# Mutating a minibinder against a SnoaL-like domain-containing protein

The target is a SnoaL-like domain-containing protein.

Target sequence: MNKDAMSVFNAYNDALIKGDFAGVFETMTDDIKWHQPGSNPLSGVALGKKALGEHLGKFAEKSNGTFKVLTNWVSSNGCFVAANVNFVAEHSNGDRLDMNGIDLFRIENGLIQEVWLFSSKQDIEDNFWR

Starting binder sequence: EDYEKIDLDKLSNAELTRLMFIPIALASKKARKKTAVWLKENYGMEYSDLFNRANFTPEEFRKFAKAFLRHIIRVSAQ

Predicted structure:
Amino acid sequence: MNKDAMSVFNAYNDALIKGDFAGVFETMTDDIKWHQPGSNPLSGVALGKKALGEHLGKFAEKSNGTFKVLTNWVSSNGCFVAANVNFVAEHSNGDRLDMNGIDLFRIENGLIQEVWLFSSKQDIEDNFWR
Amino acid sequence: EDYEKIDLDKLSNAELTRLMFIPIALASKKARKKTAVWLKENYGMEYSDLFNRANFTPEEFRKFAKAFLRHIIRVSAQ
């Protein structure tokens, strides 16, 4: 029996909080589709684990490893999980990001298939990641 | 793979950090298990420790990151 969507999200989030990115990627399908919002160098769609790894590597590089995501609350509807999150980062230039958003996950067959991120103040985030 | 041909001695710590995410994302279950054992046996570390900068001086991180990359690339090539 495949895990339900909330159980998969919890595994993803537990790994993410620990900084265990091997565990994070294990919750995903090989052809994961990851939608990063906005109009900045990190924006766009990462298709597949290699592209997503490159994407996360760019986040880590620009934030000098300080990027963190915390889940405030989460709800599910069928295969979809919507998480209200807070994300923080300190850019190498000293700028700080502390912003709320929504992460929407489509989870099927026990694996995360697709993710859409929404930022509460996209223009501020775009300027931060420029 | 493209990252298997990269001269790690020429990379900065930031570039090493960026590069480490790729083999982590792509490792098979077998390679992940071998790497978890290798981390524990050689460094007393878990995967969750890889990017915790409190664990390393810049020089220590550089040596570790190169060793980690060589290991995970090697076990993933099997």
């Amino acid at each position: 029996m495949n895990k339900d969507a909330m159980s998969v999200f919890n595994a993803y989030n537990d790994a993410l909080i620990k900084g265990d990115f091997a565990g994070v990627f294990e919750t995903m399908t090989d052809d994961i589709k990851w939608h990063q919002p906005g109009s900045n160098p990190l924006s766009g769609v990462a298709l597949g684990k290699k592209a997503l790894g490159e994407h996360l590597g760019k986040f880590a590089e620009k934030s000098n490893g300080t990027f963190k995501v915390l889940t405030n609350w989460v709800s599910s509807n069928g295969c979809f999980v919507a998480a209200n999150v807070n994300f923080v980062a300190e850019h190498s230039n000293g700028d700080r990001l502390d912003m709320n958003g929504i992460d929407l996950f489509r989870i099927e067959n026990g694996l995360i298939q697709e993710v859409w991120l929404f930022s509460s103040k996209q223009d501020i985030e775009d300027n931060f990641w420029r | 793979e493209d990252y298997e041909k990269i001269d790690l001695d020429k990379l900065s710590n930031a570039e090493l950090t960026r590069l480490m995410f790729i083999p982590i994302a792509l490792a098979s279950k077998k390679a992940r298990k071998k790497t978890a054992v290798w981390l524990k046996e050689n460094y007393g570390m878990e995967y969750s420790d890889l990017f915790n900068r409190a664990n390393f001086t810049p020089e220590e991180f550089r040596k570790f990151a190169k060793a980690f990359l060589r290991h995970i690339i090697r076990v993933s090539a099997q």

All structures and mutation effects described here come from computation, not from experimental measurement.

## Candidate 1: A25->L

Binder A25, in the first helix, rests against target F25 and K49. Replacing it with leucine is predicted to destabilize the complex greatly, so the starting design remains the parent, the best design so far and the one on which the next mutation is made. The mutant cannot be placed reliably on the target. A likely reason is that a space suited to a methyl group cannot take a branched side chain.

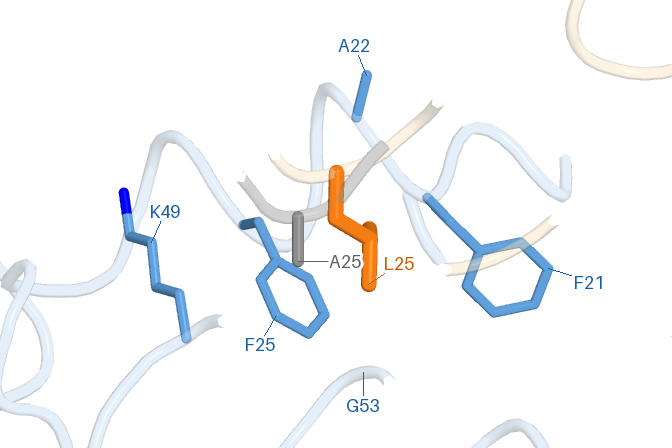
A25->L, with the old side chain in gray, the new one in orange and target residues, including F25, K49 and G53, in blue. Throughout, dashed lines are the polar contacts of just the one model drawn; a bond that most other predictions lack is treated as absent in the text.

## Candidate 2: F51->Y

Binder F51 lies in a loop and touches target F21. With tyrosine here, computed binding goes down sharply, and the mutation is dropped. The new ring still meets target F21, so the contacts alone do not explain the loss. Tyrosine adds only a hydroxyl, which may be costly to bury without a hydrogen-bond partner.

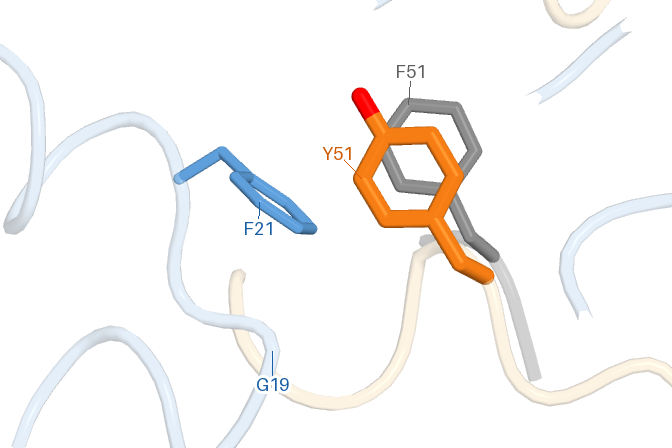
F51->Y beside target G19 and F21.

## Candidate 3: I22->Y

Tyrosine replaces binder I22, a first-helix residue that lies against target E54. This candidate is expected to be a much weaker binder than the parent and is set aside. No dependable bound arrangement emerges, perhaps because the long, rigid ring does not fit where the compact isoleucine does.

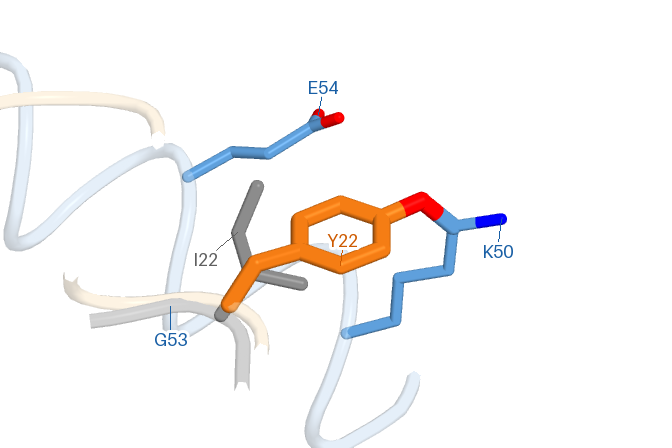
I22->Y with target K50, G53 and E54.

## Candidate 4: A14->Q

Binder A14, in the first helix, only grazes target E61. Mutation to glutamine leaves predicted affinity essentially unchanged, and the parent stays. The longer side chain brushes target E61, N64 and S92 without settling against any of them. It probably remains mostly in water at the rim of the interface.

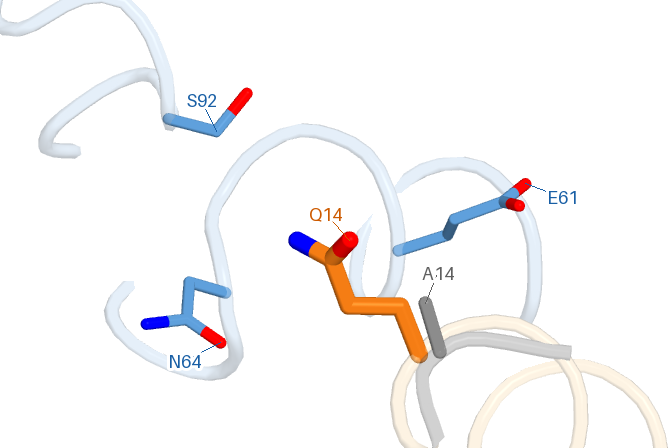
A14->Q near target E61, N64 and S92.

## Candidate 5: R18->F

Binder R18 extends from the first helix along target G57, K58 and E61, forming a salt bridge with that glutamate. Predicted affinity is far lower with phenylalanine, so arginine is retained. The mutant's position on the target is uncertain. Phenylalanine cannot pair with a carboxylate, which makes the lost salt bridge a plausible cause.

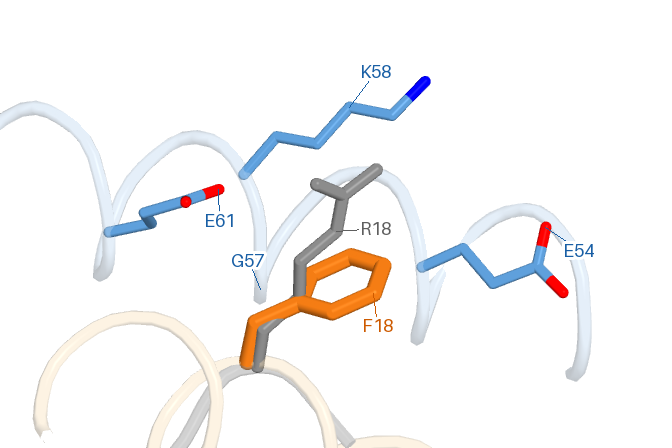
R18->F with target E54, G57, K58 and E61.

## Candidate 6: S48->T

Binder S48, a loop residue touching target K18, becomes threonine. The mutation is predicted to destabilize the complex and is not kept. Threonine still touches target K18 and also reaches D20, so an added contact need not be a gain. The cause is unclear, although the extra methyl group may disturb the loop's preferred shape.

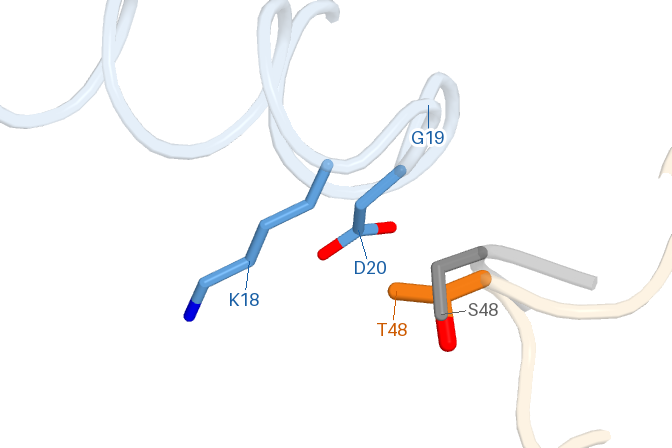
S48->T next to target K18, G19 and D20.

## Candidate 7: Y47->A

In the same binder loop, Y47 leans on target A22. Trimming it to alanine sends computed binding down steeply, and the parent stands. Alanine makes only glancing contact with target G19 and D20. The ring probably supplies a nonpolar cover for target A22 that a methyl group is too short to provide.

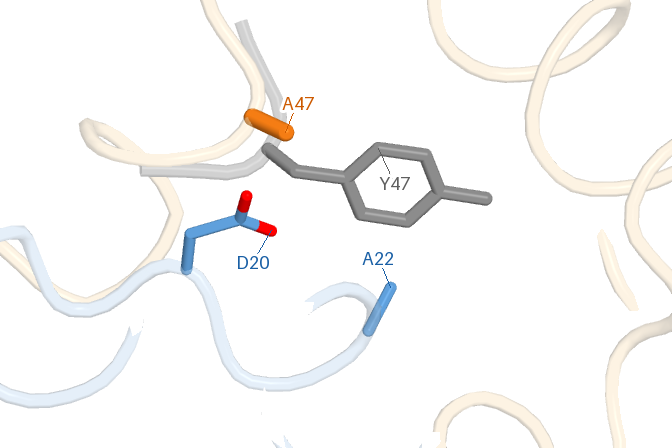
Y47->A with target D20 and A22.

## Candidate 8: R18->L

Leucine now takes the place of binder R18, the neighbor of target G57 and K58 and the salt-bridge partner of E61. The result is expected to be a far weaker binder and is discarded. As with phenylalanine, no trustworthy binding geometry appears. Leucine can mimic part of arginine's hydrocarbon stem, which suggests that the missing features are reach and charge.

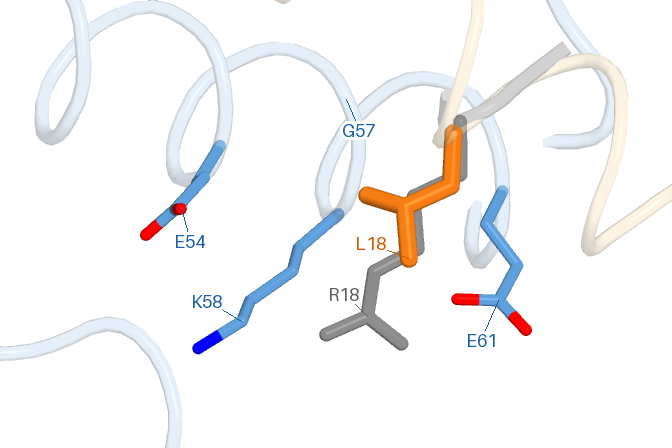
R18->L facing target E54, G57, K58 and E61.

## Candidate 9: T35->V

Binder T35 sits in the second helix and has no lasting contact with the target. Valine, which swaps its hydroxyl for a methyl group, is predicted to stabilize the complex, and this candidate becomes the parent. Valine makes no persistent target contact either, so the effect is presumably indirect. A nonpolar side chain of the same shape may improve packing within the binder.

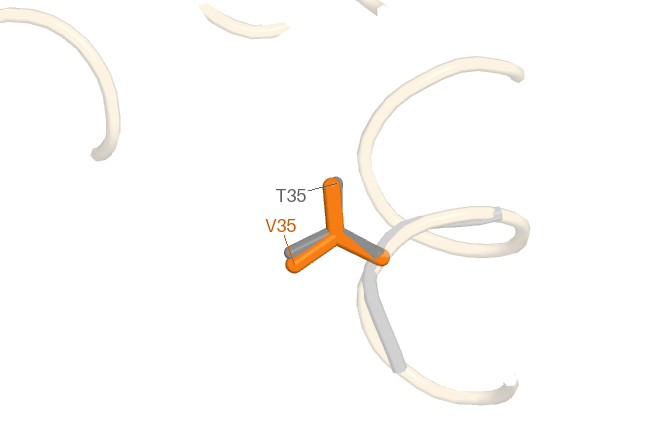
T35->V, with no target residue near enough to be shown.

## Candidate 10: R18->Y

On the new parent, tyrosine replaces binder R18, which touches target G57 and K58 and pairs with E61. Computed binding falls a long way, and the mutation is rejected. Tyrosine lies against target E54, G57 and K58, but the link to E61 is gone. Aromatic, aliphatic and hydroxyl-bearing replacements all fare badly, pointing to the positive charge as the likely requirement.

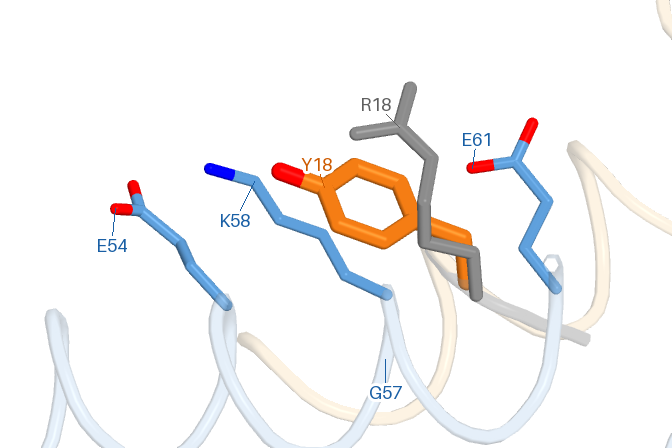
R18->Y among target E54, G57, K58 and E61.

## Candidate 11: L50->V

Binder L50, a loop residue with no consistent target contact, is shortened to valine. Predicted affinity is higher, so L50->V joins T35->V in the parent. Valine itself does not engage the target, but nearby binder S48 now touches target D20. The smaller, beta-branched residue may seat the loop differently. Since S48->T also reaches target D20 and fares worse, that contact alone is unlikely to explain the gain.

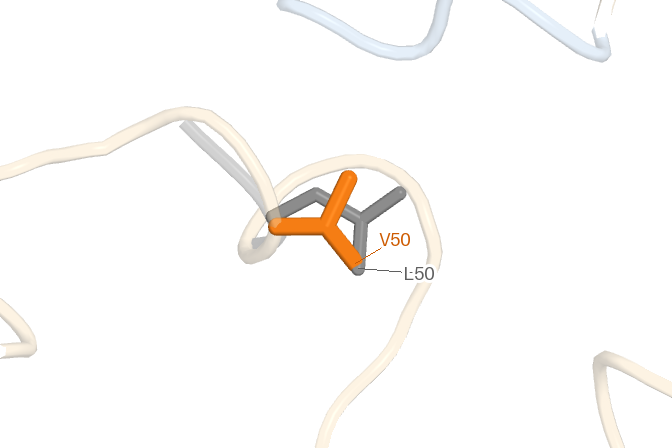
L50->V, with no target residue within drawing distance.

## Candidate 12: P23->Q

Binder P23 lies within the first helix and makes no sustained contact with the target. When it becomes glutamine, computed binding goes up, and the mutation is carried forward with T35->V and L50->V.

Glutamine has no regular target partner either, yet the interface shifts. Binder A14 settles against target E61, and binder K29 gains a salt bridge to target E26. Binder I24 loses contact with target F21, while binder R18 gives up its packing against target K58 and E61 but keeps its salt bridge. Proline lacks the backbone NH needed for helical hydrogen bonding, so replacing it may let the helix relax into a better overall fit.

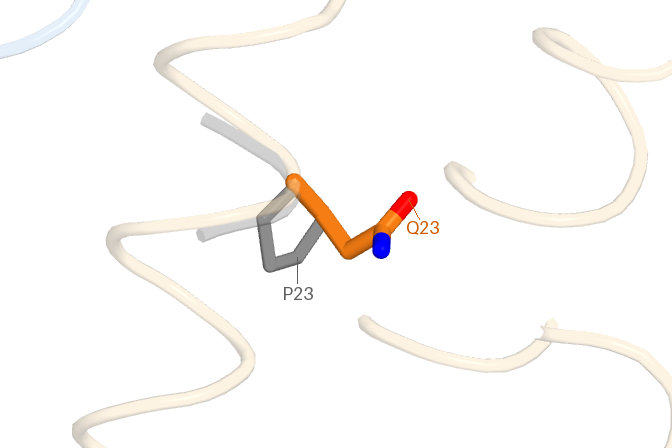
P23->Q, with no target residue close enough to appear.

## Candidate 13: I22->N

Binder I22, in contact with target E54, is changed to the similarly sized but polar asparagine. This is predicted to destabilize the complex severely, and isoleucine stays. Asparagine merely skims target K50 and G53 and no longer rests on E54. Taken with I22->Y, this suggests a need for compact nonpolar bulk, perhaps to cover the methylene groups of the target glutamate.

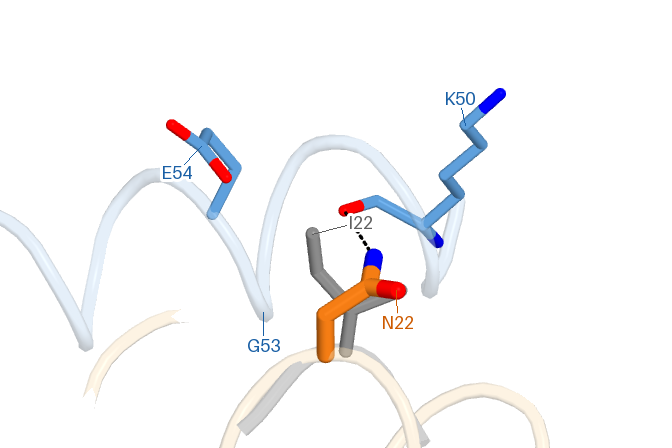
I22->N beside target K50, G53 and E54.

## Candidate 14: A25->S

Serine adds a hydroxyl to binder A25, which sits against target F25 and K49. Predicted affinity is lower, and the parent is unchanged. Serine keeps both contacts and forms a hydrogen bond to the backbone of target K49, while binder R18 regains contact with target K58. The new bond may not repay the cost of stripping water from the hydroxyl and fitting it into a tight space.

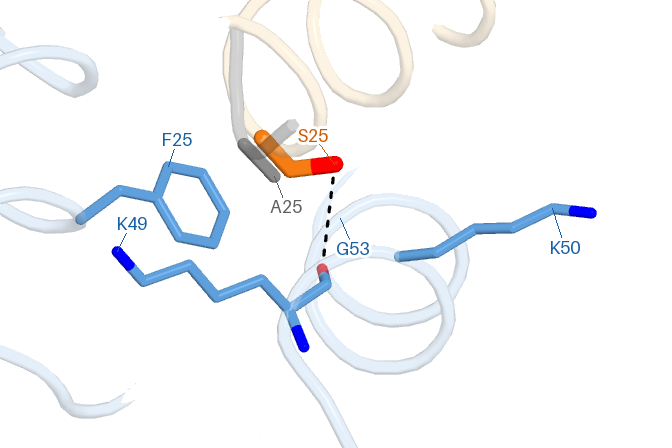
A25->S with target F25, K49, K50 and G53.

## Candidate 15: L26->Y

In the current parent, binder L26 in the first helix touches target K50. The tyrosine version is expected to be a much weaker binder and is not adopted. Tyrosine still meets target K50, but binder F21 loses contact with target G53, and binder I24 gains contact with target F25. These changes suggest that the bulky ring nudges the helix out of its favored position.

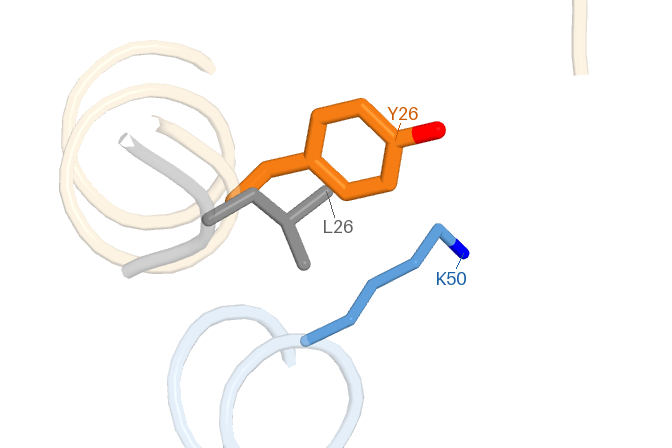
L26->Y next to target K50.

## Candidate 16: A25->F

Phenylalanine replaces binder A25 at its site against target F25 and K49. Computed binding drops heavily, so alanine remains. The prediction yields no convincing placement of this mutant. Crowding is the likely cause, and it fits the series at this position: the slightly larger serine is unfavorable, and leucine and phenylalanine are far more so.

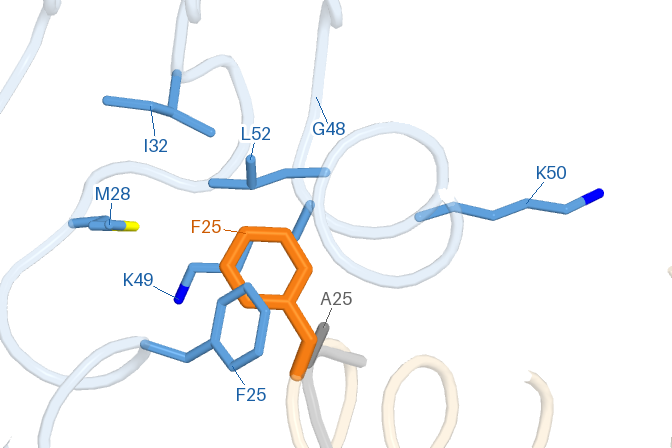
A25->F laid onto the parent's pose, with target residues including F25, M28, K49 and L52.

## Candidate 17: L26->E

Binder L26, the neighbor of target K50, becomes negatively charged glutamate. Predicted affinity is about the same, and the parent keeps leucine. Glutamate lies against target K50 without forming a salt bridge, a reminder that neighboring opposite charges do not always pair. Alongside L26->Y, this suggests that the position tolerates polarity better than a large ring.

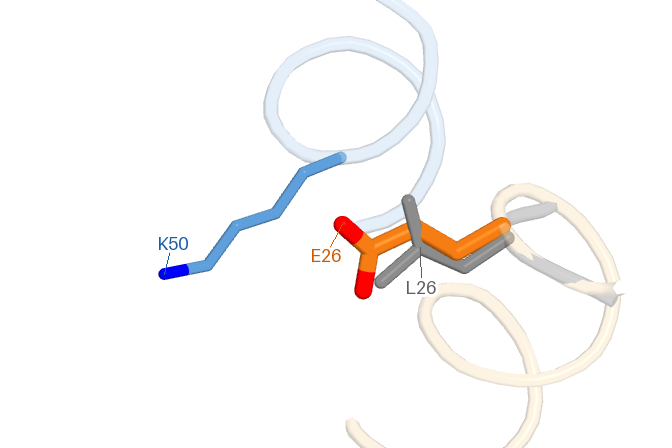
L26->E alongside target K50.

## Candidate 18: F21->W

Binder F21, in the first helix, nestles among target F21, G53, L56, G57 and A60. Enlarging it to tryptophan is predicted to destabilize the complex, so phenylalanine is kept. Tryptophan holds most of these contacts but loses target G53. Elsewhere, binder A14, R18 and S48 lose their packing against target E61, G57 and K18, respectively. The larger ring may prop the two surfaces apart.

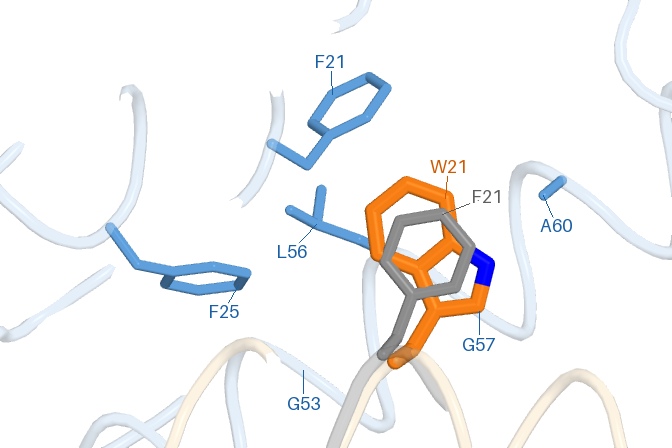
F21->W among target F21, F25, G53, L56, G57 and A60.

## The final design: P23->Q, T35->V and L50->V

The best design overall is candidate 12, which carries P23->Q, T35->V and L50->V. It is expected to be a much stronger binder than the starting design, and its interface is modelled with confidence.

Final binder sequence: EDYEKIDLDKLSNAELTRLMFIQIALASKKARKKVAVWLKENYGMEYSDVFNRANFTPEEFRKFAKAFLRHIIRVSAQ

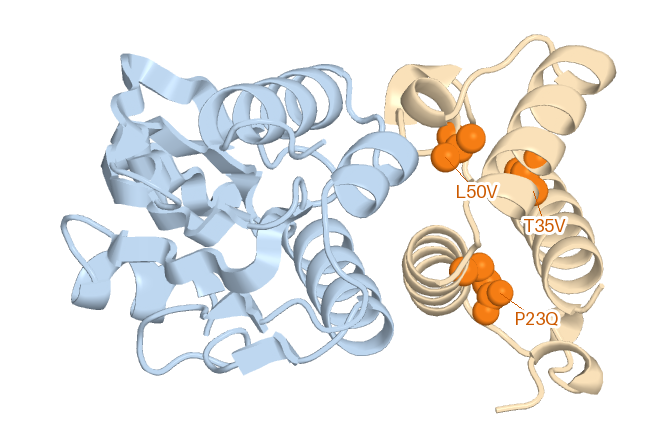
The whole final complex, with the target in pale blue, the binder in pale orange and the side chains from P23->Q, T35->V and L50->V as orange spheres.

## What this target wants from a binder

The predictions favor a closely fitted first helix. Binder F21 lays its ring over the patch formed by target F21, G53, L56, G57 and A60, where phenylalanine is preferred to tryptophan. Binder position 22 favors compact, nonpolar isoleucine against target E54, and position 25 favors tiny alanine against target F25 and K49. Binder R18 supplies a long, positive side chain for target E61. Binder position 26 is more permissive, accepting leucine or glutamate beside target K50.

In the binder loop, the predictions favor the ring of Y47 on target A22, phenylalanine at position 51 against target F21, and serine at position 48 beside target K18 and D20. The final model also shows binder K29 paired with target E26, binder I24 and R32 against target A22, and binder R53 hydrogen-bonded to the backbone of target N64, although no mutation tests these residues.

The changes to avoid, by these predictions, are uncharged replacements for binder R18, larger rings or added bulk at binder positions 21, 22, 25 and 26, loss of the ring at 47, threonine at 48, and new polar groups at 22, 25 or 51. Every computed gain comes from a residue without lasting target contact. The predictions therefore favor keeping the contact side chains and refining the helices and loop that present them.